Biochemist: The target is the endoribonuclease ToxN from Pectobacterium atrosepticum: MKFYTISSKYIEYLKEFDDKVPNSEDPTYQNPKAFIGIVLEIQGHKYLAPLTSPKKWHNNVKESSLSCFKLHENGVPENQLGLINLKFMIPIIEAEVSLLDLGNMPNTPYKRMLYKQLQFIRANSDKIASKSDTLRNLVLQGKMQGTCNFSLLEEKYRDFGKEAEDTEEGE

The starting binder is a nanobody, numbered straight along its chain: QLQLVESGGGLVQAGGSLRLSCTASGSTLHMGWFRQGPGKEREFVAYILGGGGTTYYADSVKGRFTISRDNAKNTLYLQMNSLKSEDTAVYYCAAQALGPTNKDVWGKGTRVTVSS

Folding the sequences together gives this model.
């Protein structure tokens, strides 16, 4: 598993269909926010699942929650490192994601946190994938609220960059 | 190609203040300041994330330096207060470019001299 960012043009396209798709809506930003996240494969779709930094409210999130996957330092559960926000995962086109190369980043506390997060993610990749698949299934069954609309996004995301022309008439 | 241009360096008395600026020619994700003192390796000073504006500081500057950015102007700032002779260095702006490779880009630096 690796960290990736995603293009702002693609995010704005998805937000046309689903207001749960996060970021780049703040009119005070001239630069669109980029997701940093991991790529998962779910039912023939590649998804980017966003990574968060630690927040105080993360302490109240249960480990059994399907909406996210909590991160801590390997072997040091008291060192909480944020979470993967599965409820806001979005399907992706490979051309619209870019590798975040940790090795070429300057040595900062942020870089060190990303390495610890990545180590935990790699150690738990099967659990993350299983939780992500379960979440998607429950959302498609109408049993989960407050997530991205996975079925609508899966219907629309491959149309990015295509003009609307010559659609077949009438159904 | 992303370019970074620093400004605001100069000579200042110990206990004084300076504000450094760094203007980026294009979109950036994360930005920060690094410095290299005489005969020393380049060291981390402060870093600000693109999303949410989370900040990080080296222990030696916490409480004295404040990093901020103005995304409308593509400009990063470093407010340096209570300057010490140990803060004498060339200060470099660094940014992670938004793009296919997310490459790190460095400015040429601006010199800060703190006199006793």
């Amino acid at each position: 598993m690796k960290f990736y960012t995603i293009s702002s043009k693609y995010i704005e396209y998805l937000k046309e269909f689903d207001d749960k798709v996060p970021n780049s809506e703040d009119p005070t930003y001239q630069n669109p926010k980029a997701f940093i996240g991991i790529v998962l494969e779910i039912q023939g779709h590649k998804y980017l699942a966003p990574l968060t930094s630690p927040k105080k409210w993360h302490n109240n999130v249960k480990e059994s929650s399907l909406s996210c996957f909590k991160l801590h330092e390997n072997g040091v559960p008291e060192n909480q490192l944020g979470l993967i926000n599965l409820k806001f995962m979005i399907p992706i086109i490979e051309a619209e994601v870019s590798l975040l190369d940790l090795g070429n980043m300057p040595n900062t506390p942020y870089k060190r946190m990303l390495y610890k997060q990545l180590q935990f993610i790699r150690a738990n990749s099967d659990k993350i994938a299983s939780k992500s698949d379960t979440l998607r299934n429950l959302v498609l069954q109408g049993k989960m609220q407050g997530t991205c609309n996975f079925s609508l996004l899966e219907e629309k995301y491959r149309d990015f960059g295509k003009e609307a022309e010559d659609t077949e008439e009438g159904e | 190609q992303l370019q970074l241009v620093e400004s605001g360096g100069g000579l200042v008395q110990a206990g004084g203040s300076l504000r450094l600026s760094c203007t980026a020619s294009g979109s950036t994700l994360h930005m920060g300041w690094f410095r290299q003192g005489p005969g020393k390796e380049r060291e981390f000073v402060a870093y600000i994330l693109g999303g949410g504006g989370t900040t990080y500081y080296a222990d030696s500057v916490k409480g004295r330096f404040t990093i901020s950015r103005d995304n409308a102007k593509n400009t990063l700032y470093l407010q340096m207060n209570s300057l010490k002779s140990e803060d004498t260095a060339v200060y470099y702006c660094a940014a992670q470019a938004l793009g296919p490779t997310n490459k790190d880009v460095w400015g040429k630096g601006t010199r800060v001299t703190v006199s006793s």

Structural biologist: All structures and binding changes here are computed by a model, not measured.

Biochemist: Gain, loss or no change from three binder mutations together: G to S at position 99, K to S at 103 and D to V at 104?

Structural biologist: A large predicted gain, making this candidate the baseline. Binder D104 only grazes target N104, M105 and P106, whereas valine rests against P106. Binder N102 also picks up target L100. Position 99 loses its backbone hydrogen bond to target S98, and 103 has no lasting contact either way. A nonpolar side chain plausibly suits the proline ring better than a charge does, but no single mutation can take the credit.

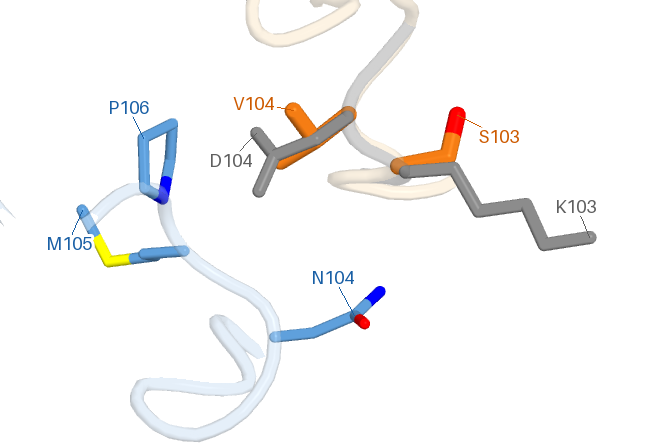
Binder D to V at 104 and K to S at 103, with old side chains gray, new ones orange, and target N104, M105 and P106 blue. Here and below, any dashes link polar atoms that lie close in one sampled model; the text goes by what most predictions agree on, which may be fewer bonds.

Biochemist: I'm worried Y to L at position 56 might wreck binding. Should I be?

Structural biologist: Yes, binding is predicted to worsen, so the baseline stays. The tyrosine lies against target P109 and Y110; leucine keeps only Y110. The binder shifts, finding target Y29 and I36, but that apparently cannot replace a broad ring spanning both helix residues.

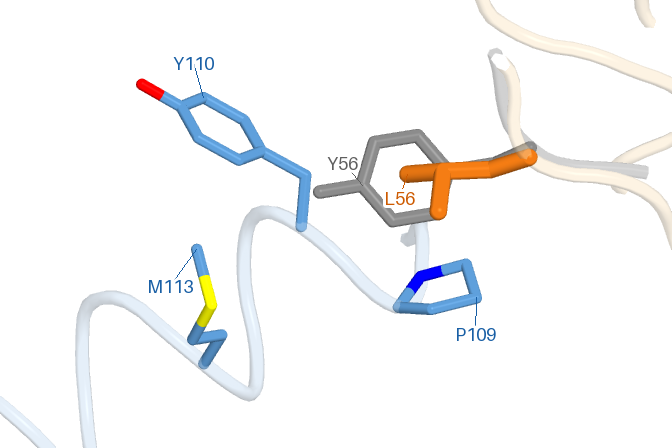
Binder Y to L at 56, beside target P109, Y110 and M113.

Biochemist: Does Y to F at position 47 disrupt association with the target?

Structural biologist: Yes, severely in the prediction, and the mutation is dropped. Binder Y47 sits against target T108 and Y110, while the phenylalanine candidate cannot be placed reliably. Only a hydroxyl is removed, which suggests it matters, though the contacts show no hydrogen bond to explain why.

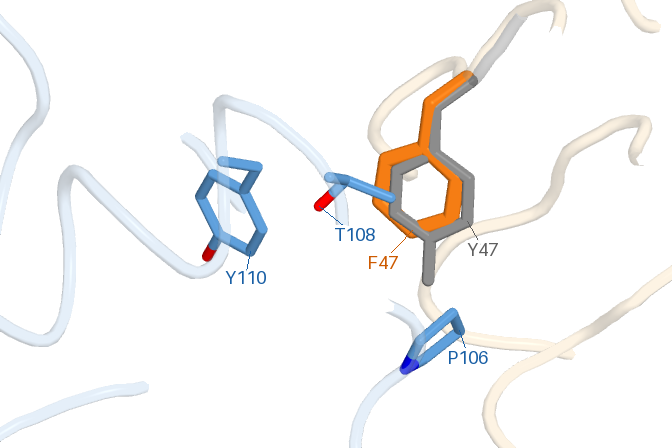
Binder Y to F at 47, with target P106, T108 and Y110.

Biochemist: Is P to N at position 100 predicted to strengthen or weaken binding?

Structural biologist: Predicted to strengthen it, and this becomes the baseline. The proline's backbone hydrogen bond to target S98 disappears, and asparagine finds no steady partner. Nearby, binder N102 leaves target T5, bonds to the backbone of target D101, and uses its own backbone to bond to target N104. Binder H30 loses its hydrogen bond to target Y110. Removing the rigid proline may let the loop settle more favorably.

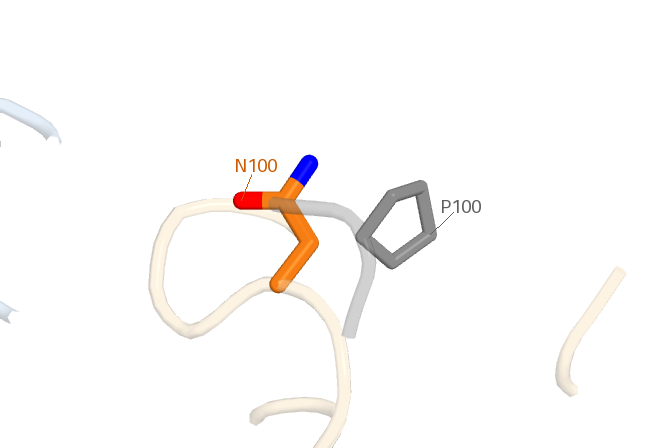
Binder P to N at 100, with the old binder overlaid on the new pose and no target residue near enough to draw.

Biochemist: How would G to Y at position 51 change the interaction?

Structural biologist: It would weaken it greatly, by the model, so glycine stays. Binder G51 makes a backbone-to-backbone hydrogen bond with target P32. Tyrosine gives that up to lean on target K33 and T52, the binder moves, and its Q96 leaves target P106. The ring is probably too bulky for that close backbone approach.

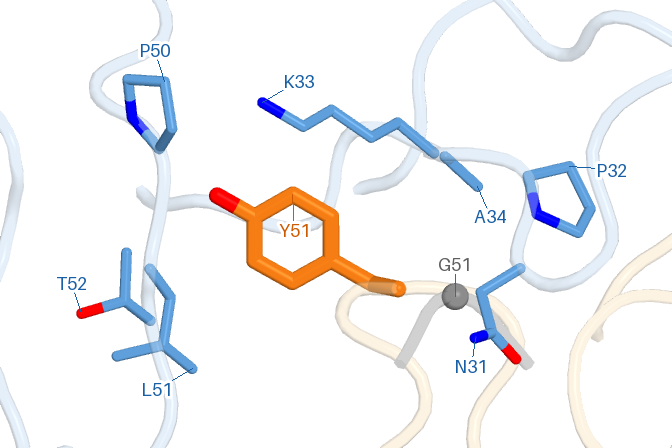
Binder G to Y at 51, among target residues including P32, K33 and T52.

Biochemist: How does Y to V at position 56 compare with the baseline in affinity?

Structural biologist: Its predicted affinity falls far short, and it is set aside. With the tyrosine that covers target P109 and Y110 gone, no dependable binding arrangement emerges. Leucine and valine both fare worse here, so being hydrophobic seems insufficient without the ring's reach.

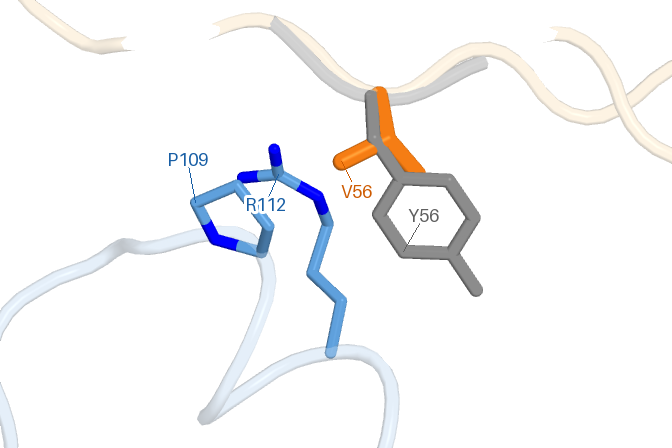
Binder Y to V at 56, with the old binder overlaid on the new pose, near target P109 and R112.

Biochemist: Gain, loss or no change from L to F at position 29?

Structural biologist: A predicted loss, so leucine remains. It touches target K33 and A34, whereas phenylalanine touches A34 and I36. The binder repositions, gaining some hydrogen bonds but losing the contact between its Q96 and target P106. The larger side chain may fit only at the expense of the overall seating.

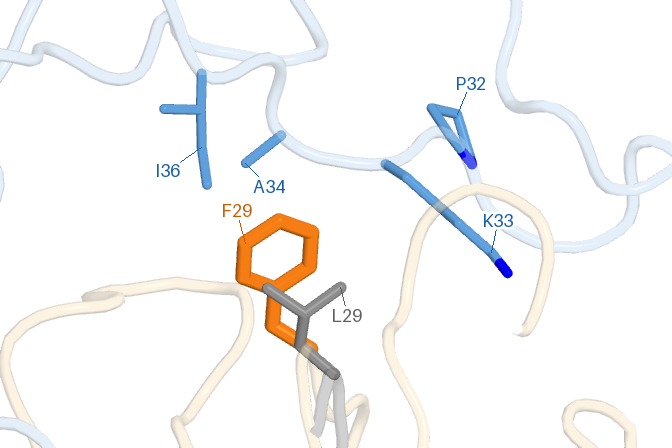
Binder L to F at 29, with target P32, K33, A34 and I36.

Biochemist: Should I worry that V to A at position 104 might wreck binding?

Structural biologist: Yes, binding is expected to worsen, and valine is kept. Alanine still meets target P106, but with less nonpolar surface, and binder N102 loses its backbone hydrogen bond to target N104. This isolates position 104 and suggests that valine's extra bulk covers the proline and supports the loop.

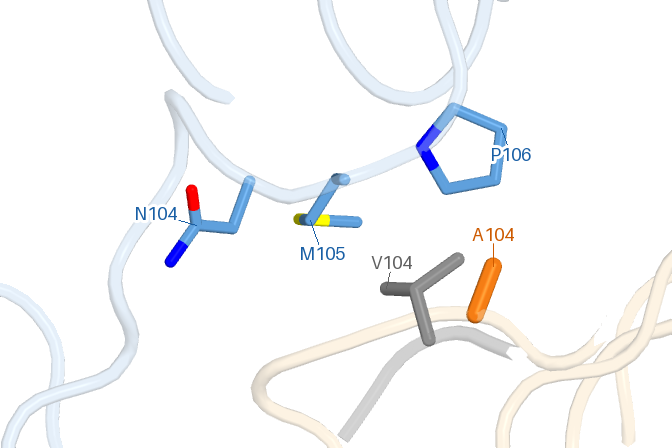
Binder V to A at 104, facing target N104, M105 and P106.

Biochemist: Does G to S at position 51 disrupt association?

Structural biologist: No, predicted association improves slightly, and this candidate becomes the baseline. Serine preserves the backbone bond with target P32 and adds contact with K33. Binder S27 also comes against target Y29, and binder T28 hydrogen bonds to that tyrosine. Serine seems to add contact without displacing the backbone.

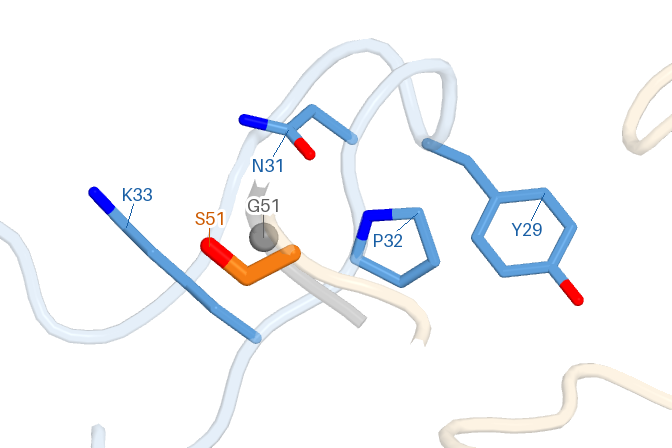
Binder G to S at 51, with target Y29, N31, P32 and K33.

Biochemist: Is N to S at position 102 predicted to strengthen or weaken binding?

Structural biologist: Predicted to weaken it, leaving the baseline unchanged. Asparagine lies against target D101 and hydrogen bonds to the backbone of L99 and D101. Serine retains only the bond from its own backbone to target N104. The binder shifts, and its S27 and T28 lose target Y29. Serine is probably too short to bridge the sites that the amide reaches.

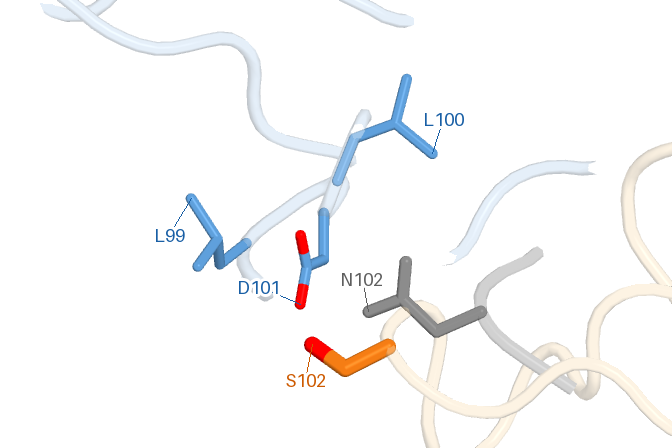
Binder N to S at 102, beside target L99, L100 and D101.

Biochemist: How would N to H at position 102 change the interaction?

Structural biologist: It would sharply weaken modelled binding, so asparagine stays. Histidine hydrogen bonds to target T5 and touches T5 and L100, but forfeits the bonds to L99, D101 and N104. Again the binder moves, and its S27 and T28 release target Y29. Taken with serine, this suggests that asparagine's geometry matters beyond simple polarity.

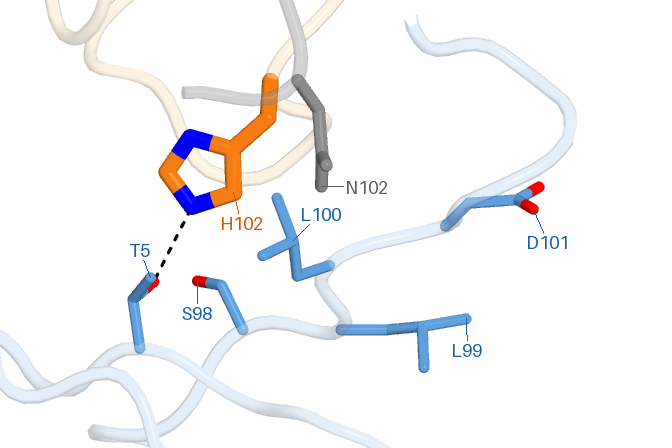
Binder N to H at 102, with target T5 and S98 through D101.

Biochemist: How does a candidate with S to M at position 27, Y to N at 47 and Y to N at 56 compare with the baseline in affinity?

Structural biologist: It is predicted to fall far below it and is discarded. In the baseline, binder S27 touches target Y29, while the two tyrosines cover target T108, P109 and Y110. The candidate has no trustworthy placement. Losing both rings is a likely cause, given their earlier sensitivity, but the three effects cannot be separated.

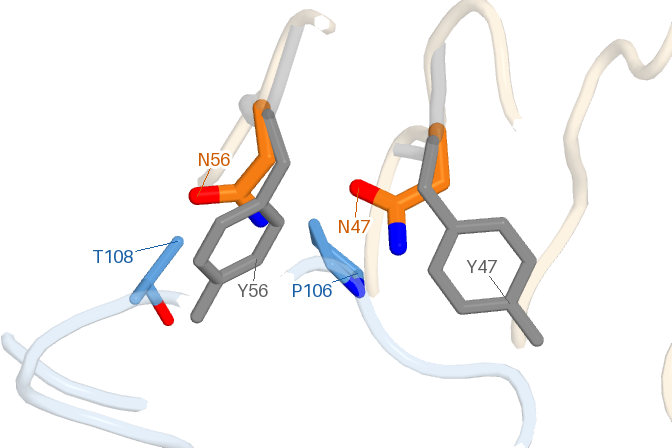
Binder Y to N at 47 and 56, with the old binder overlaid on the new pose, near target P106 and T108.

Biochemist: Gain, loss or no change from S to E at position 51?

Structural biologist: Essentially no predicted change, so serine stays. Glutamate keeps both the backbone bond with target P32 and the contact with K33, though no salt bridge to that lysine appears. Binder T28 and N71 each lose a hydrogen bond to target Y29. A flexible side chain seems tolerable here while the backbone bond survives.

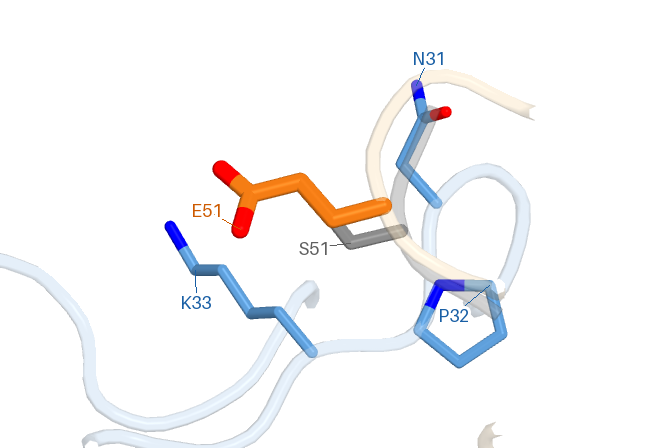
Binder S to E at 51, next to target N31, P32 and K33.

Biochemist: I'm worried about combining L to P at position 49, T to S at 54 and T to I at 55. Should I be?

Structural biologist: Yes, predicted binding is much worse, and none is carried forward. Binder L49 rests on target Y110, while neither threonine has a stable target contact. The model cannot settle on how this candidate docks. Proline might remove that packing and distort the backbone, but it is not tested alone.

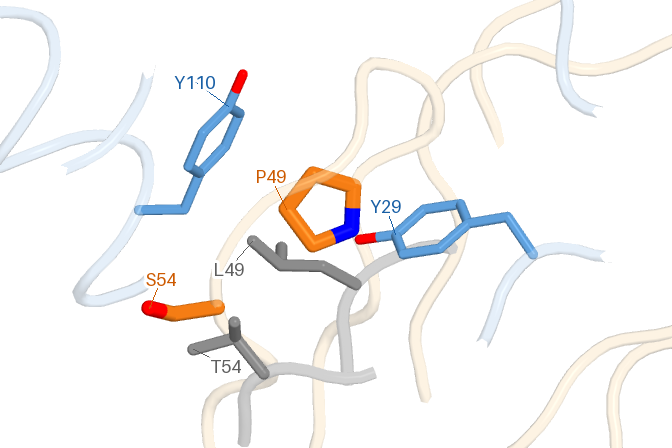
Binder L to P at 49 and T to S at 54, with target Y29 and Y110.

Biochemist: Does T to M at position 101 disrupt association?

Structural biologist: No, computed association is about the same, and the baseline holds. Threonine only brushes target T5, A34 and L100, whereas methionine nestles against T5, I36, L100 and Y110. Contacts with target K33 also grow, but binder S27 and T28 lose target Y29. The gains and losses may cancel.

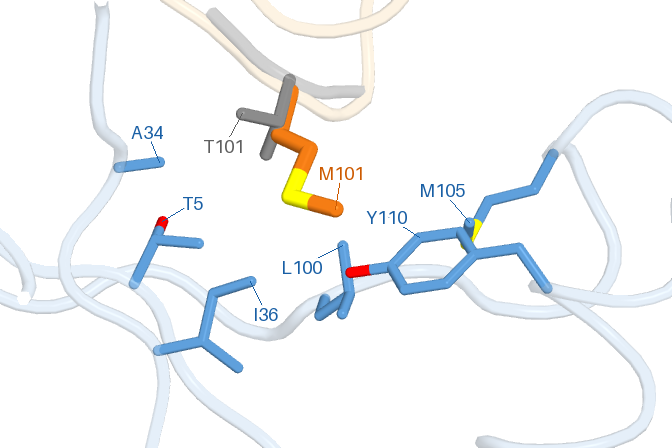
Binder T to M at 101, among target T5, A34, I36, L100, M105 and Y110.

Biochemist: Which design comes out best overall?

Structural biologist: The one carrying G to S at 51, G to S at 99, P to N at 100, K to S at 103 and D to V at 104. It has a confidently modelled interface and is predicted to bind far better than the start: QLQLVESGGGLVQAGGSLRLSCTASGSTLHMGWFRQGPGKEREFVAYILGSGGTTYYADSVKGRFTISRDNAKNTLYLQMNSLKSEDTAVYYCAAQALSNTNSVVWGKGTRVTVSS

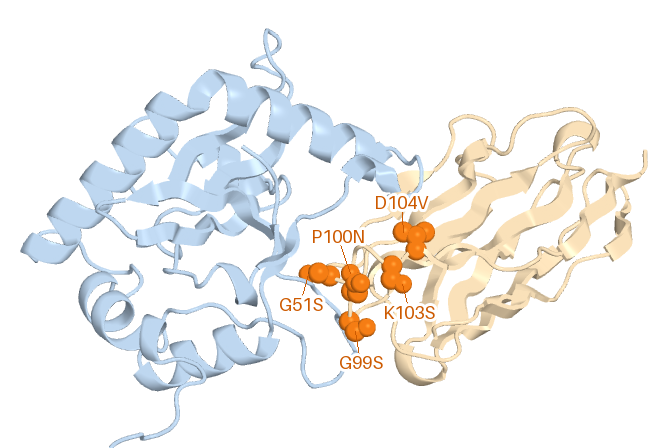
The whole final complex, with the target pale blue, the binder pale orange, and side chains that differ from the start as orange spheres.

Biochemist: What does this target want from a binder?

Structural biologist: The predictions favor broad aromatic and nonpolar cover over target P106, T108, P109 and Y110. That means tyrosines at binder positions 47 and 56 and valine over alanine at 104, alongside binder F34, F44 and L49, whose individual contributions are untested. They favor asparagine at 102 to bond with the backbone of target L99 and D101, and asparagine over proline at 100. Position 51 does best with a small or flexible residue that keeps the backbone bond to target P32.

They disfavor aromatic bulk at binder positions 29 and 51, trimming either tyrosine, serine or histidine at 102, and possibly proline at 49. Extra contacts alone do not promise better predicted binding, especially when existing ones are lost in exchange.